The target was a bacterial type II toxin-antitoxin system mRNA interferase toxin of the RelE/StbE family.

Target sequence: MRTIERSSTFKRDYKHTKANPQHRSDLDALVMKILAALVADQTLPASNRDHALSGQWTGNRECHIKPDLLLVYRKLDHNILRLVRLGSHSELFS

Starting nanobody (VHH), numbered sequentially along the chain: QVQLQESGGGLVQAGGSLRLSCAASGRISINYTIGWFRQAPGKEREFVAAISLRDDSTKYVDSVKGRFTISRDNSKNTVYLEMNSLKPEDTAVYYCGAELSGLSDEVYPSQVLYWGQGTQVTVSS

Modelled complex:
């Protein structure tokens, strides 16, 4: 299983998302469930719409925690799951 | 998946001691932190102590520091909570929980993926 690492931006994103009333009560549980699968290199359900990113994001993947709550991550050196960003599509890609 | 089973709860006089055990089975890995939590009647479940399976680092809530010790036996996939100098305010159902290390610097009940069923600890005066 992979070790989880967080970028400094992800730490801020998580705090910001946790402050949102729409996410406050379920964020931890939803994120932990997805991370449990990712650290074990398991395929996520189709509903998470997990896919590789391109362009300036090449090397990163994106999946949907909720329809408009996205996790950007990357897998490094067979041993690391790096959490890069968390937020809505407009917050991350506008 | 991870399965957790608590044992060791009971009735004890104030000032006494108990040792709780949390037996873990299933897909356990060093990526987990195993924690003890407690819930008194009418209160929310609160963090008590945790141990990282990666490096054995520990954390405690302030109210139990110096009285409670969390430890583990690598060969048995078992986490222990040694509770000394017990007080009536320690009365609660004690749960063990498993969460992935690295999401947060703190241990919160909301980050627990797998819970045990709980064991009652009652401290009489």
């Amino acid at each position: 299983m992979r070790t989880i690492e967080r970028s400094s931006t992800f730490k801020r994103d998580y705090k910001h998302t946790k402050a949102n009333p729409q996410h406050r009560s379920d964020l931890d549980a939803l994120v932990m469930k997805i991370l449990a699968a990712l650290v074990a290199d398991q395929t996520l359900p189709a509903s998470n719409r997990d896919h590789a990113l391109s362009g300036q994001w090449t090397g990163n993947r994106e999946c949907h925690i909720k329809p408009d709550l996205l996790l950007v991550y990357r897998k490094l050196d067979h041993n690391i799951l790096r959490l890069v960003r968390l937020g809505s599509h407009s917050e991350l890609f506008s | 998946q991870v399965q957790l089973q608590e044992s060791g709860g009971g009735l004890v006089q104030a000032g006494g001691s108990l040792r709780l055990s949390c037996a873990a089975s299933g897909r356990i890995s060093i990526n987990y932190t195993i924690g003890w939590f407690r819930q008194a009647p009418g209160k929310e479940r609160e963090f008590v102590a945790a141990i990282s399976l990666r490096d054995d680092s520990t954390k405690y809530v302030d109210s139990v520091k110096g009285r409670f010790t969390i430890s583990r036996d690598n060969s048995k996939n078992t986490v222990y909570l040694e509770m000394n100098s017990l007080k009536p305010e320690d009365t609660a159902v004690y749960y063990c929980g498993a969460e992935l290390s690295g999401l947060s610097d703190e241990v919160y009940p909301s980050q627990v993926l797998y819970w045990g069923q709980g064991t009652q600890v009652t401290v009489s005066s």

Every structure here was a computer model, and every binding outcome was predicted from those models rather than measured.

The first mutant, L100->V + D105->W + Q111->I, came out behind the starting design in the prediction. In the binder's CDR3, L100 had nestled against target I4, M32, L35 and A36, D105 had formed a salt bridge with target R6, and Q111 had rested on target D28 and M32. The mutant could not be placed reliably, and the substitutions could not be judged separately.

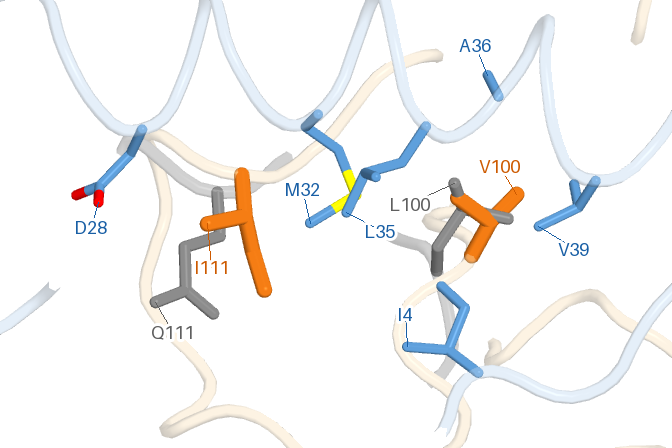
L100->V and Q111->I near target I4, D28, M32 and L35, with old side chains in gray, new ones in orange and target residues in blue. Each close-up shows one of several predicted models, with close polar atoms joined by dashes; a bond that most other predictions lack is treated as absent in the text.

N31->G, in CDR1, left predicted affinity about the same. The asparagine had hydrogen-bonded to the backbone of target R2, whereas glycine only grazed target M1. That bond therefore seemed dispensable, and the baseline was kept.

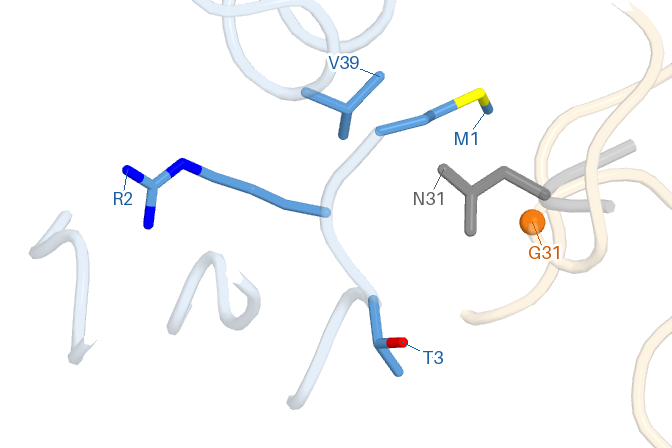
N31->G beside target M1, R2 and T3.

N31->S was predicted to boost binding. Serine kept the hydrogen bond to the target's R2 backbone, and the neighboring binder residue Y32 gained a contact with target M1. The shorter side chain may have let CDR1 settle closer while preserving a bond that glycine could not make. This mutant became the baseline.

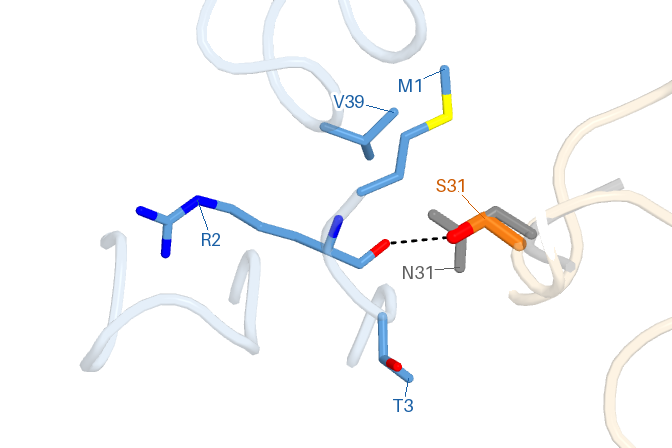
N31->S beside target M1, R2 and T3.

With S110->G in CDR3, computed binding went down sharply. Serine had sat against target D28 and hydrogen-bonded to it, but glycine only brushed D28 and A29. Binder Y108 picked up a contact with D28, while binder L113 lost one with target A36. The serine hydroxyl, a good partner for a carboxylate, probably helped hold this stretch of the loop in place.

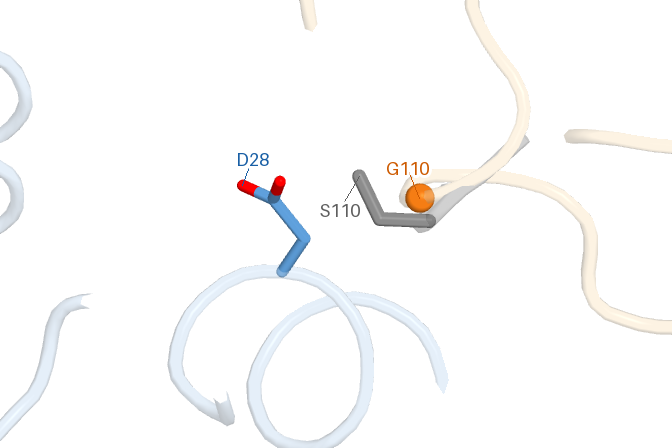
S110->G next to target D28.

S31->R was predicted to be very harmful. In place of serine's hydrogen bond to the target's R2 backbone, there was no dependable model of the complex. Since glycine, serine and asparagine had all been accommodated, arginine was probably too long, or its charge unwelcome so near R2.

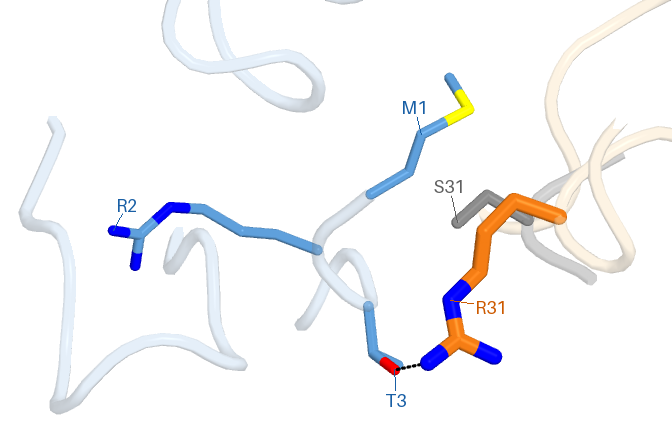
S31->R beside target M1, R2 and T3.

Predicted affinity decreased steeply with L113->A. This CDR3 leucine had lain against M32 and A36 on a target helix, and without it the binding mode became uncertain. Alanine was likely too short to cover that hydrophobic surface.

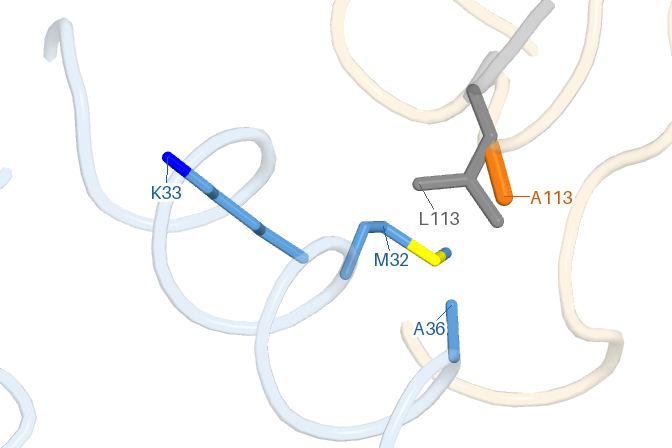
L113->A facing target M32, K33 and A36.

S29->L + Y32->D + L103->M came out far behind in the prediction and gave no trustworthy complex. In CDR1, S29 and Y32 had both touched target M1. In CDR3, L103 had sat among target F10, Y14, V31, M32 and L35, with its backbone hydrogen-bonded to target R6. Disturbing that hydrophobic cluster or swapping an aromatic ring for a charge could each have been costly, but neither was tested alone.

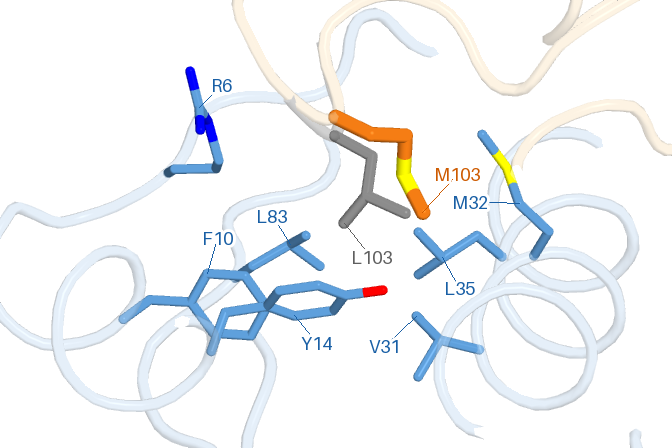
L103->M, overlaid on the baseline's pose, among target F10, Y14, V31, M32 and L35.

L100->A was predicted to diminish binding greatly. In the baseline, the leucine bridged I4 on a target strand and M32, L35, A36 and V39 on the helix. The alanine mutant had no reliable placement, presumably because a methyl group left most of this nonpolar patch unfilled.

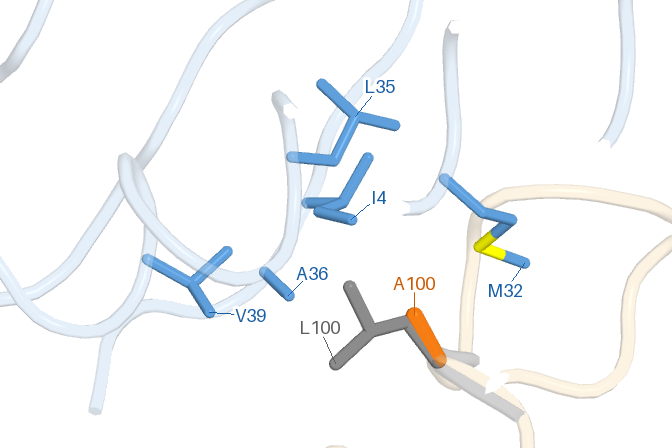
L100->A, overlaid on the baseline's pose, with target I4, M32, L35, A36 and V39.

For R27->H + R54->K + S101->E, computed binding went far down, and the model did not settle on a convincing arrangement. R27 in CDR1 had only skimmed target M1, A40 and Q42. R54 in CDR2 had leaned on target T3 and hydrogen-bonded to it, and S101 in CDR3 had lightly touched target I4. A new charge beside the nonpolar I4 was one possible cause, though these modest contacts did not single out any substitution.

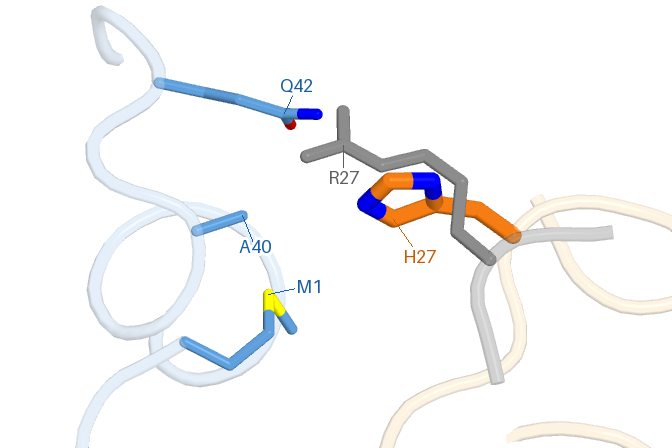
R27->H near target M1, A40 and Q42.

Q111->N decreased predicted affinity by a wide margin. Glutamine had stretched across target D28 and M32, while the asparagine mutant could not be positioned with confidence. Both side chains end in an amide, so the loss of one methylene's reach was the likely problem.

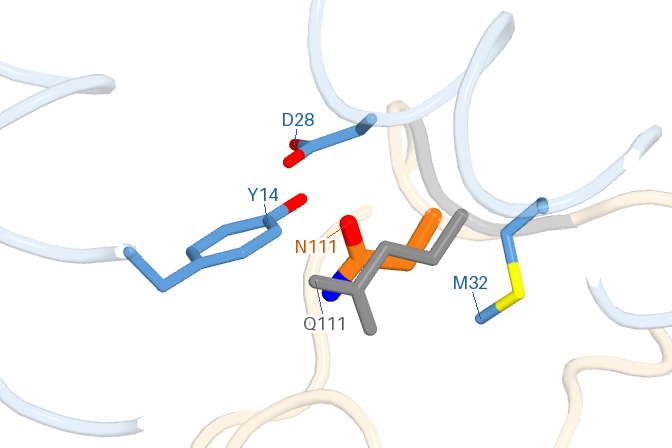
Q111->N near target Y14, D28 and M32.

R27->G + S104->G + L113->F was predicted to be strongly harmful, and its contacts could not be read reliably. Binder R27 had made only glancing contacts, as had S104 with target R6, whereas L113 had covered target M32 and A36. The phenyl ring may have fitted poorly there, or the glycines may have loosened their loops.

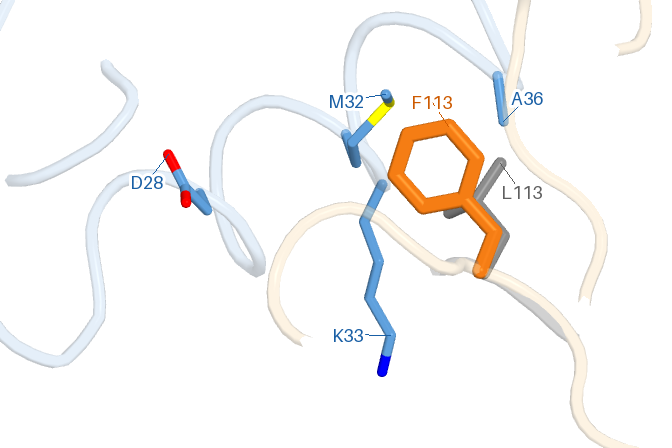
L113->F, overlaid on the baseline's pose, near target D28, M32, K33 and A36.

D105->N sent computed binding down markedly. Asparagine still hydrogen-bonded to target R6, but the aspartate's salt bridge was gone. As the two side chains are nearly the same shape, the negative charge appeared to be what mattered.

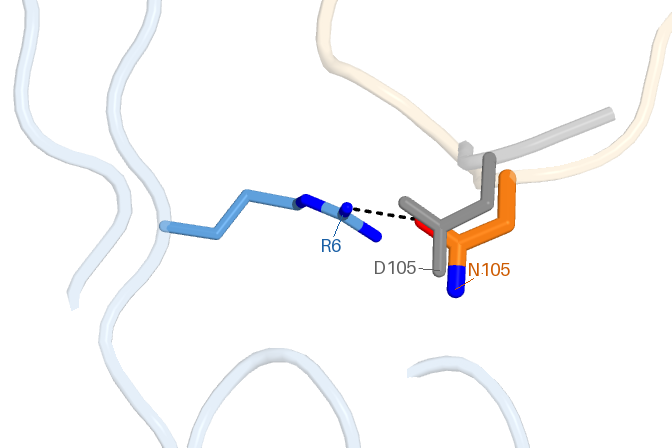
D105->N opposite target R6.

S104->T increased predicted affinity substantially. Serine had made only a faint contact with target R6, while threonine rested against target Y14. Its extra methyl group plausibly added nonpolar contact with the ring, next to where binder L103 already sat, and its branching may have steadied CDR3. The mutant, which retained S31, became the baseline.

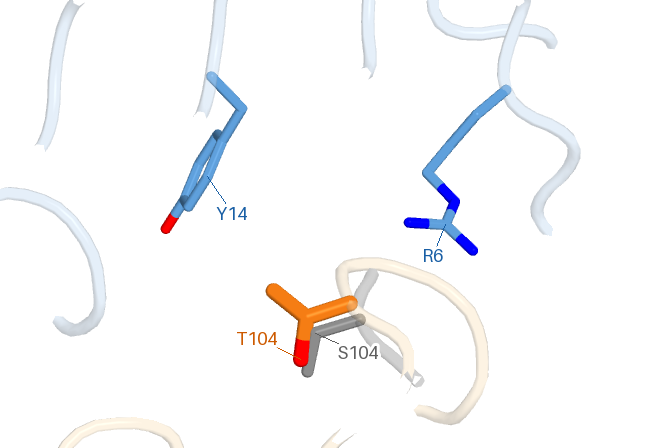
S104->T with target R6 and Y14.

I30->S + T33->I + D56->S came out ahead in the prediction. Positions 30 and 33 in CDR1 and 56 in CDR2 had no consistent contact with the target before or after, so the contacts did not explain the gain. No single substitution could be credited, and all three were carried into the new baseline.

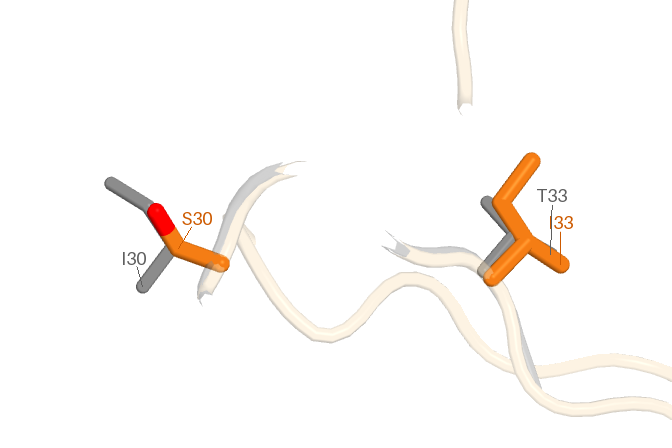
I30->S and T33->I, with no target residue close enough to be drawn.

G102->R, in CDR3, was predicted to diminish binding severely. The backbone hydrogen bond to target R6 survived, and arginine even added contacts with target T3 and I4, so no lost interaction accounted for the result. A large side chain may have strained the loop against the target strand, or brought positive charge too near R6.

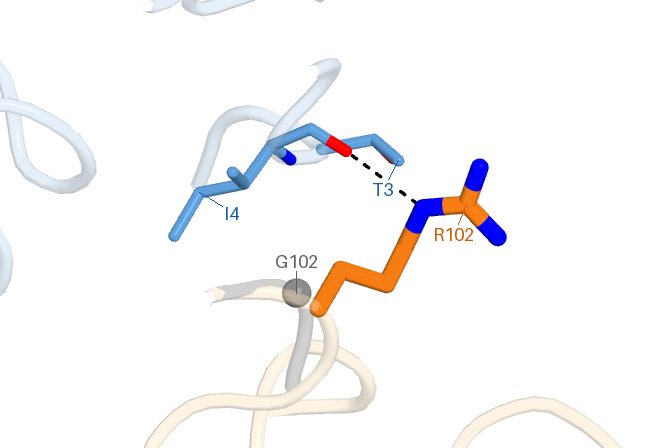
G102->R beside target T3 and I4.

With S29->H + L100->W + G102->S, predicted affinity decreased heavily and no credible complex emerged. Binder S29 had touched target M1, L100 had filled the patch between target I4 and the helix, and the G102 backbone had bonded to target R6. Tryptophan may have been too bulky for the leucine's site, though the other substitutions could also have contributed.

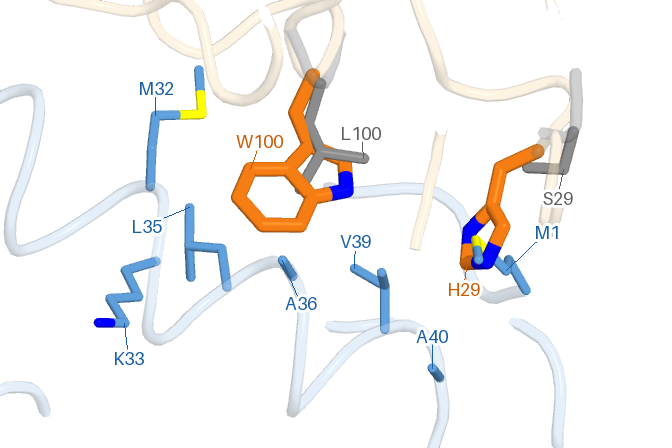
L100->W and S29->H, overlaid on the baseline's pose, near target M1, M32, L35, A36 and V39.

R27->Y + E99->M + S110->Y finished far behind in the prediction, with its position on the target unresolved. In this baseline, R27 lay against target M1, and E99 in CDR3 just reached target M32. S110 hydrogen-bonded to target D28 and also made a backbone-to-backbone bond with target A29. Such a close approach probably left little room for tyrosine, but that substitution was not isolated.

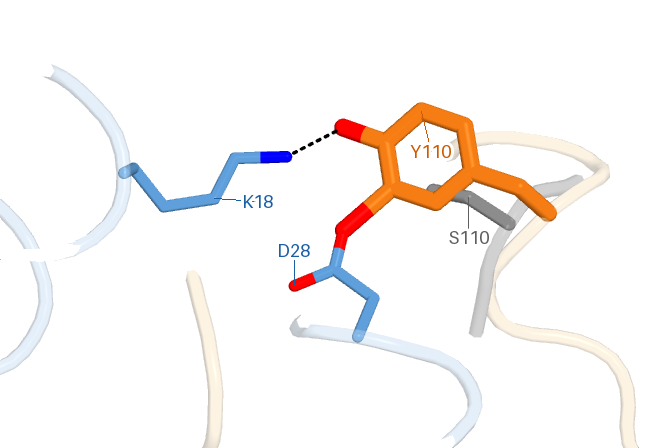
S110->Y near target K18 and D28.

R27->T was predicted to be harmless, leaving binding roughly level. Threonine gave up the arginine's contact with target M1 and made no lasting one of its own. This suggested that R27 contributed little, and that the earlier mutants replacing it may have suffered from their other substitutions. The baseline stayed as it was.

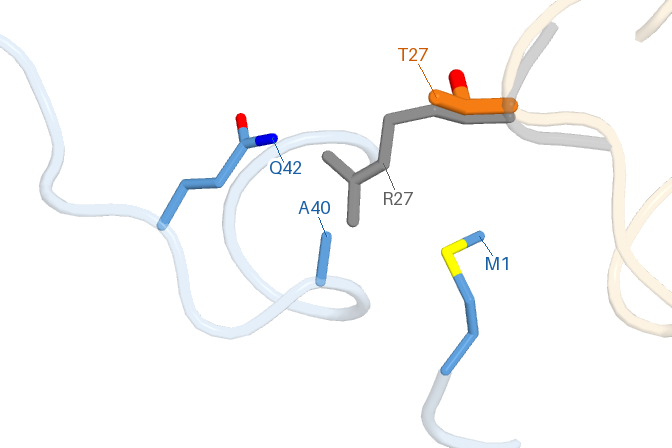
R27->T near target M1, A40 and Q42.

R54->G made no real difference to computed binding. In this baseline the arginine only grazed target T3, and glycine had no persistent contact, so there was apparently little to lose. The substitution was not carried forward.

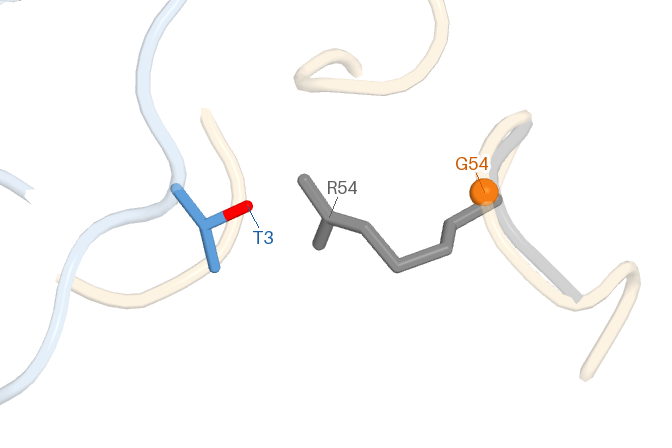
R54->G near target T3.

The best design overall carried I30->S + N31->S + T33->I + D56->S + S104->T. It came out far ahead of the starting nanobody in the prediction, with a confidently modeled interface.

Final sequence: QVQLQESGGGLVQAGGSLRLSCAASGRISSSYIIGWFRQAPGKEREFVAAISLRDSSTKYVDSVKGRFTISRDNSKNTVYLEMNSLKPEDTAVYYCGAELSGLTDEVYPSQVLYWGQGTQVTVSS

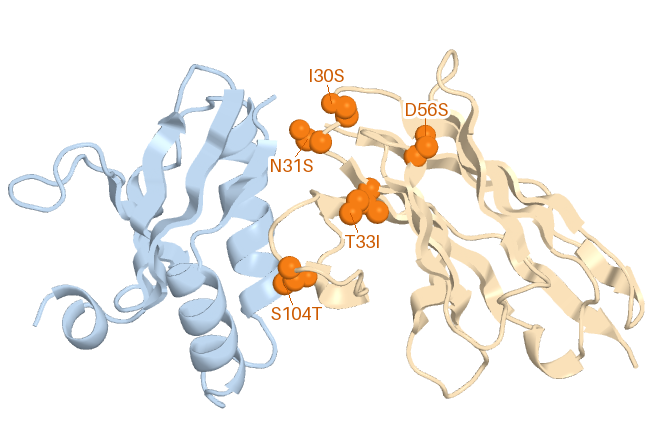
The whole final complex, with the target in pale blue, the binder in pale orange and side chains that differ from the start as orange spheres.

Overall, the predictions favored a binder whose CDR3 covered the target's hydrophobic surface with well-fitted aliphatic side chains. Leucine suited binder position 100, between target I4 and the helix running through M32, L35, A36 and V39, and position 113, over M32 and A36. L103 occupied the cluster around target F10 and Y14, although it was never varied alone. Threonine at 104 extended the contact with Y14 and gave the largest predicted gain from a single substitution.

Around that core, the models preferred a negative charge at binder position 105 to pair with target R6, and glycine at 102, whose backbone also bonded to R6. They favored serine at 110 for target D28, the full length of glutamine at 111, and a small polar residue at 31 facing the target's R2 backbone. The arginines at 27 and 54 could each be replaced at little predicted cost. The changes to avoid were shortening L100, L113 or Q111, removing the hydroxyl at 110, neutralizing D105, and placing arginine at 31 or 102.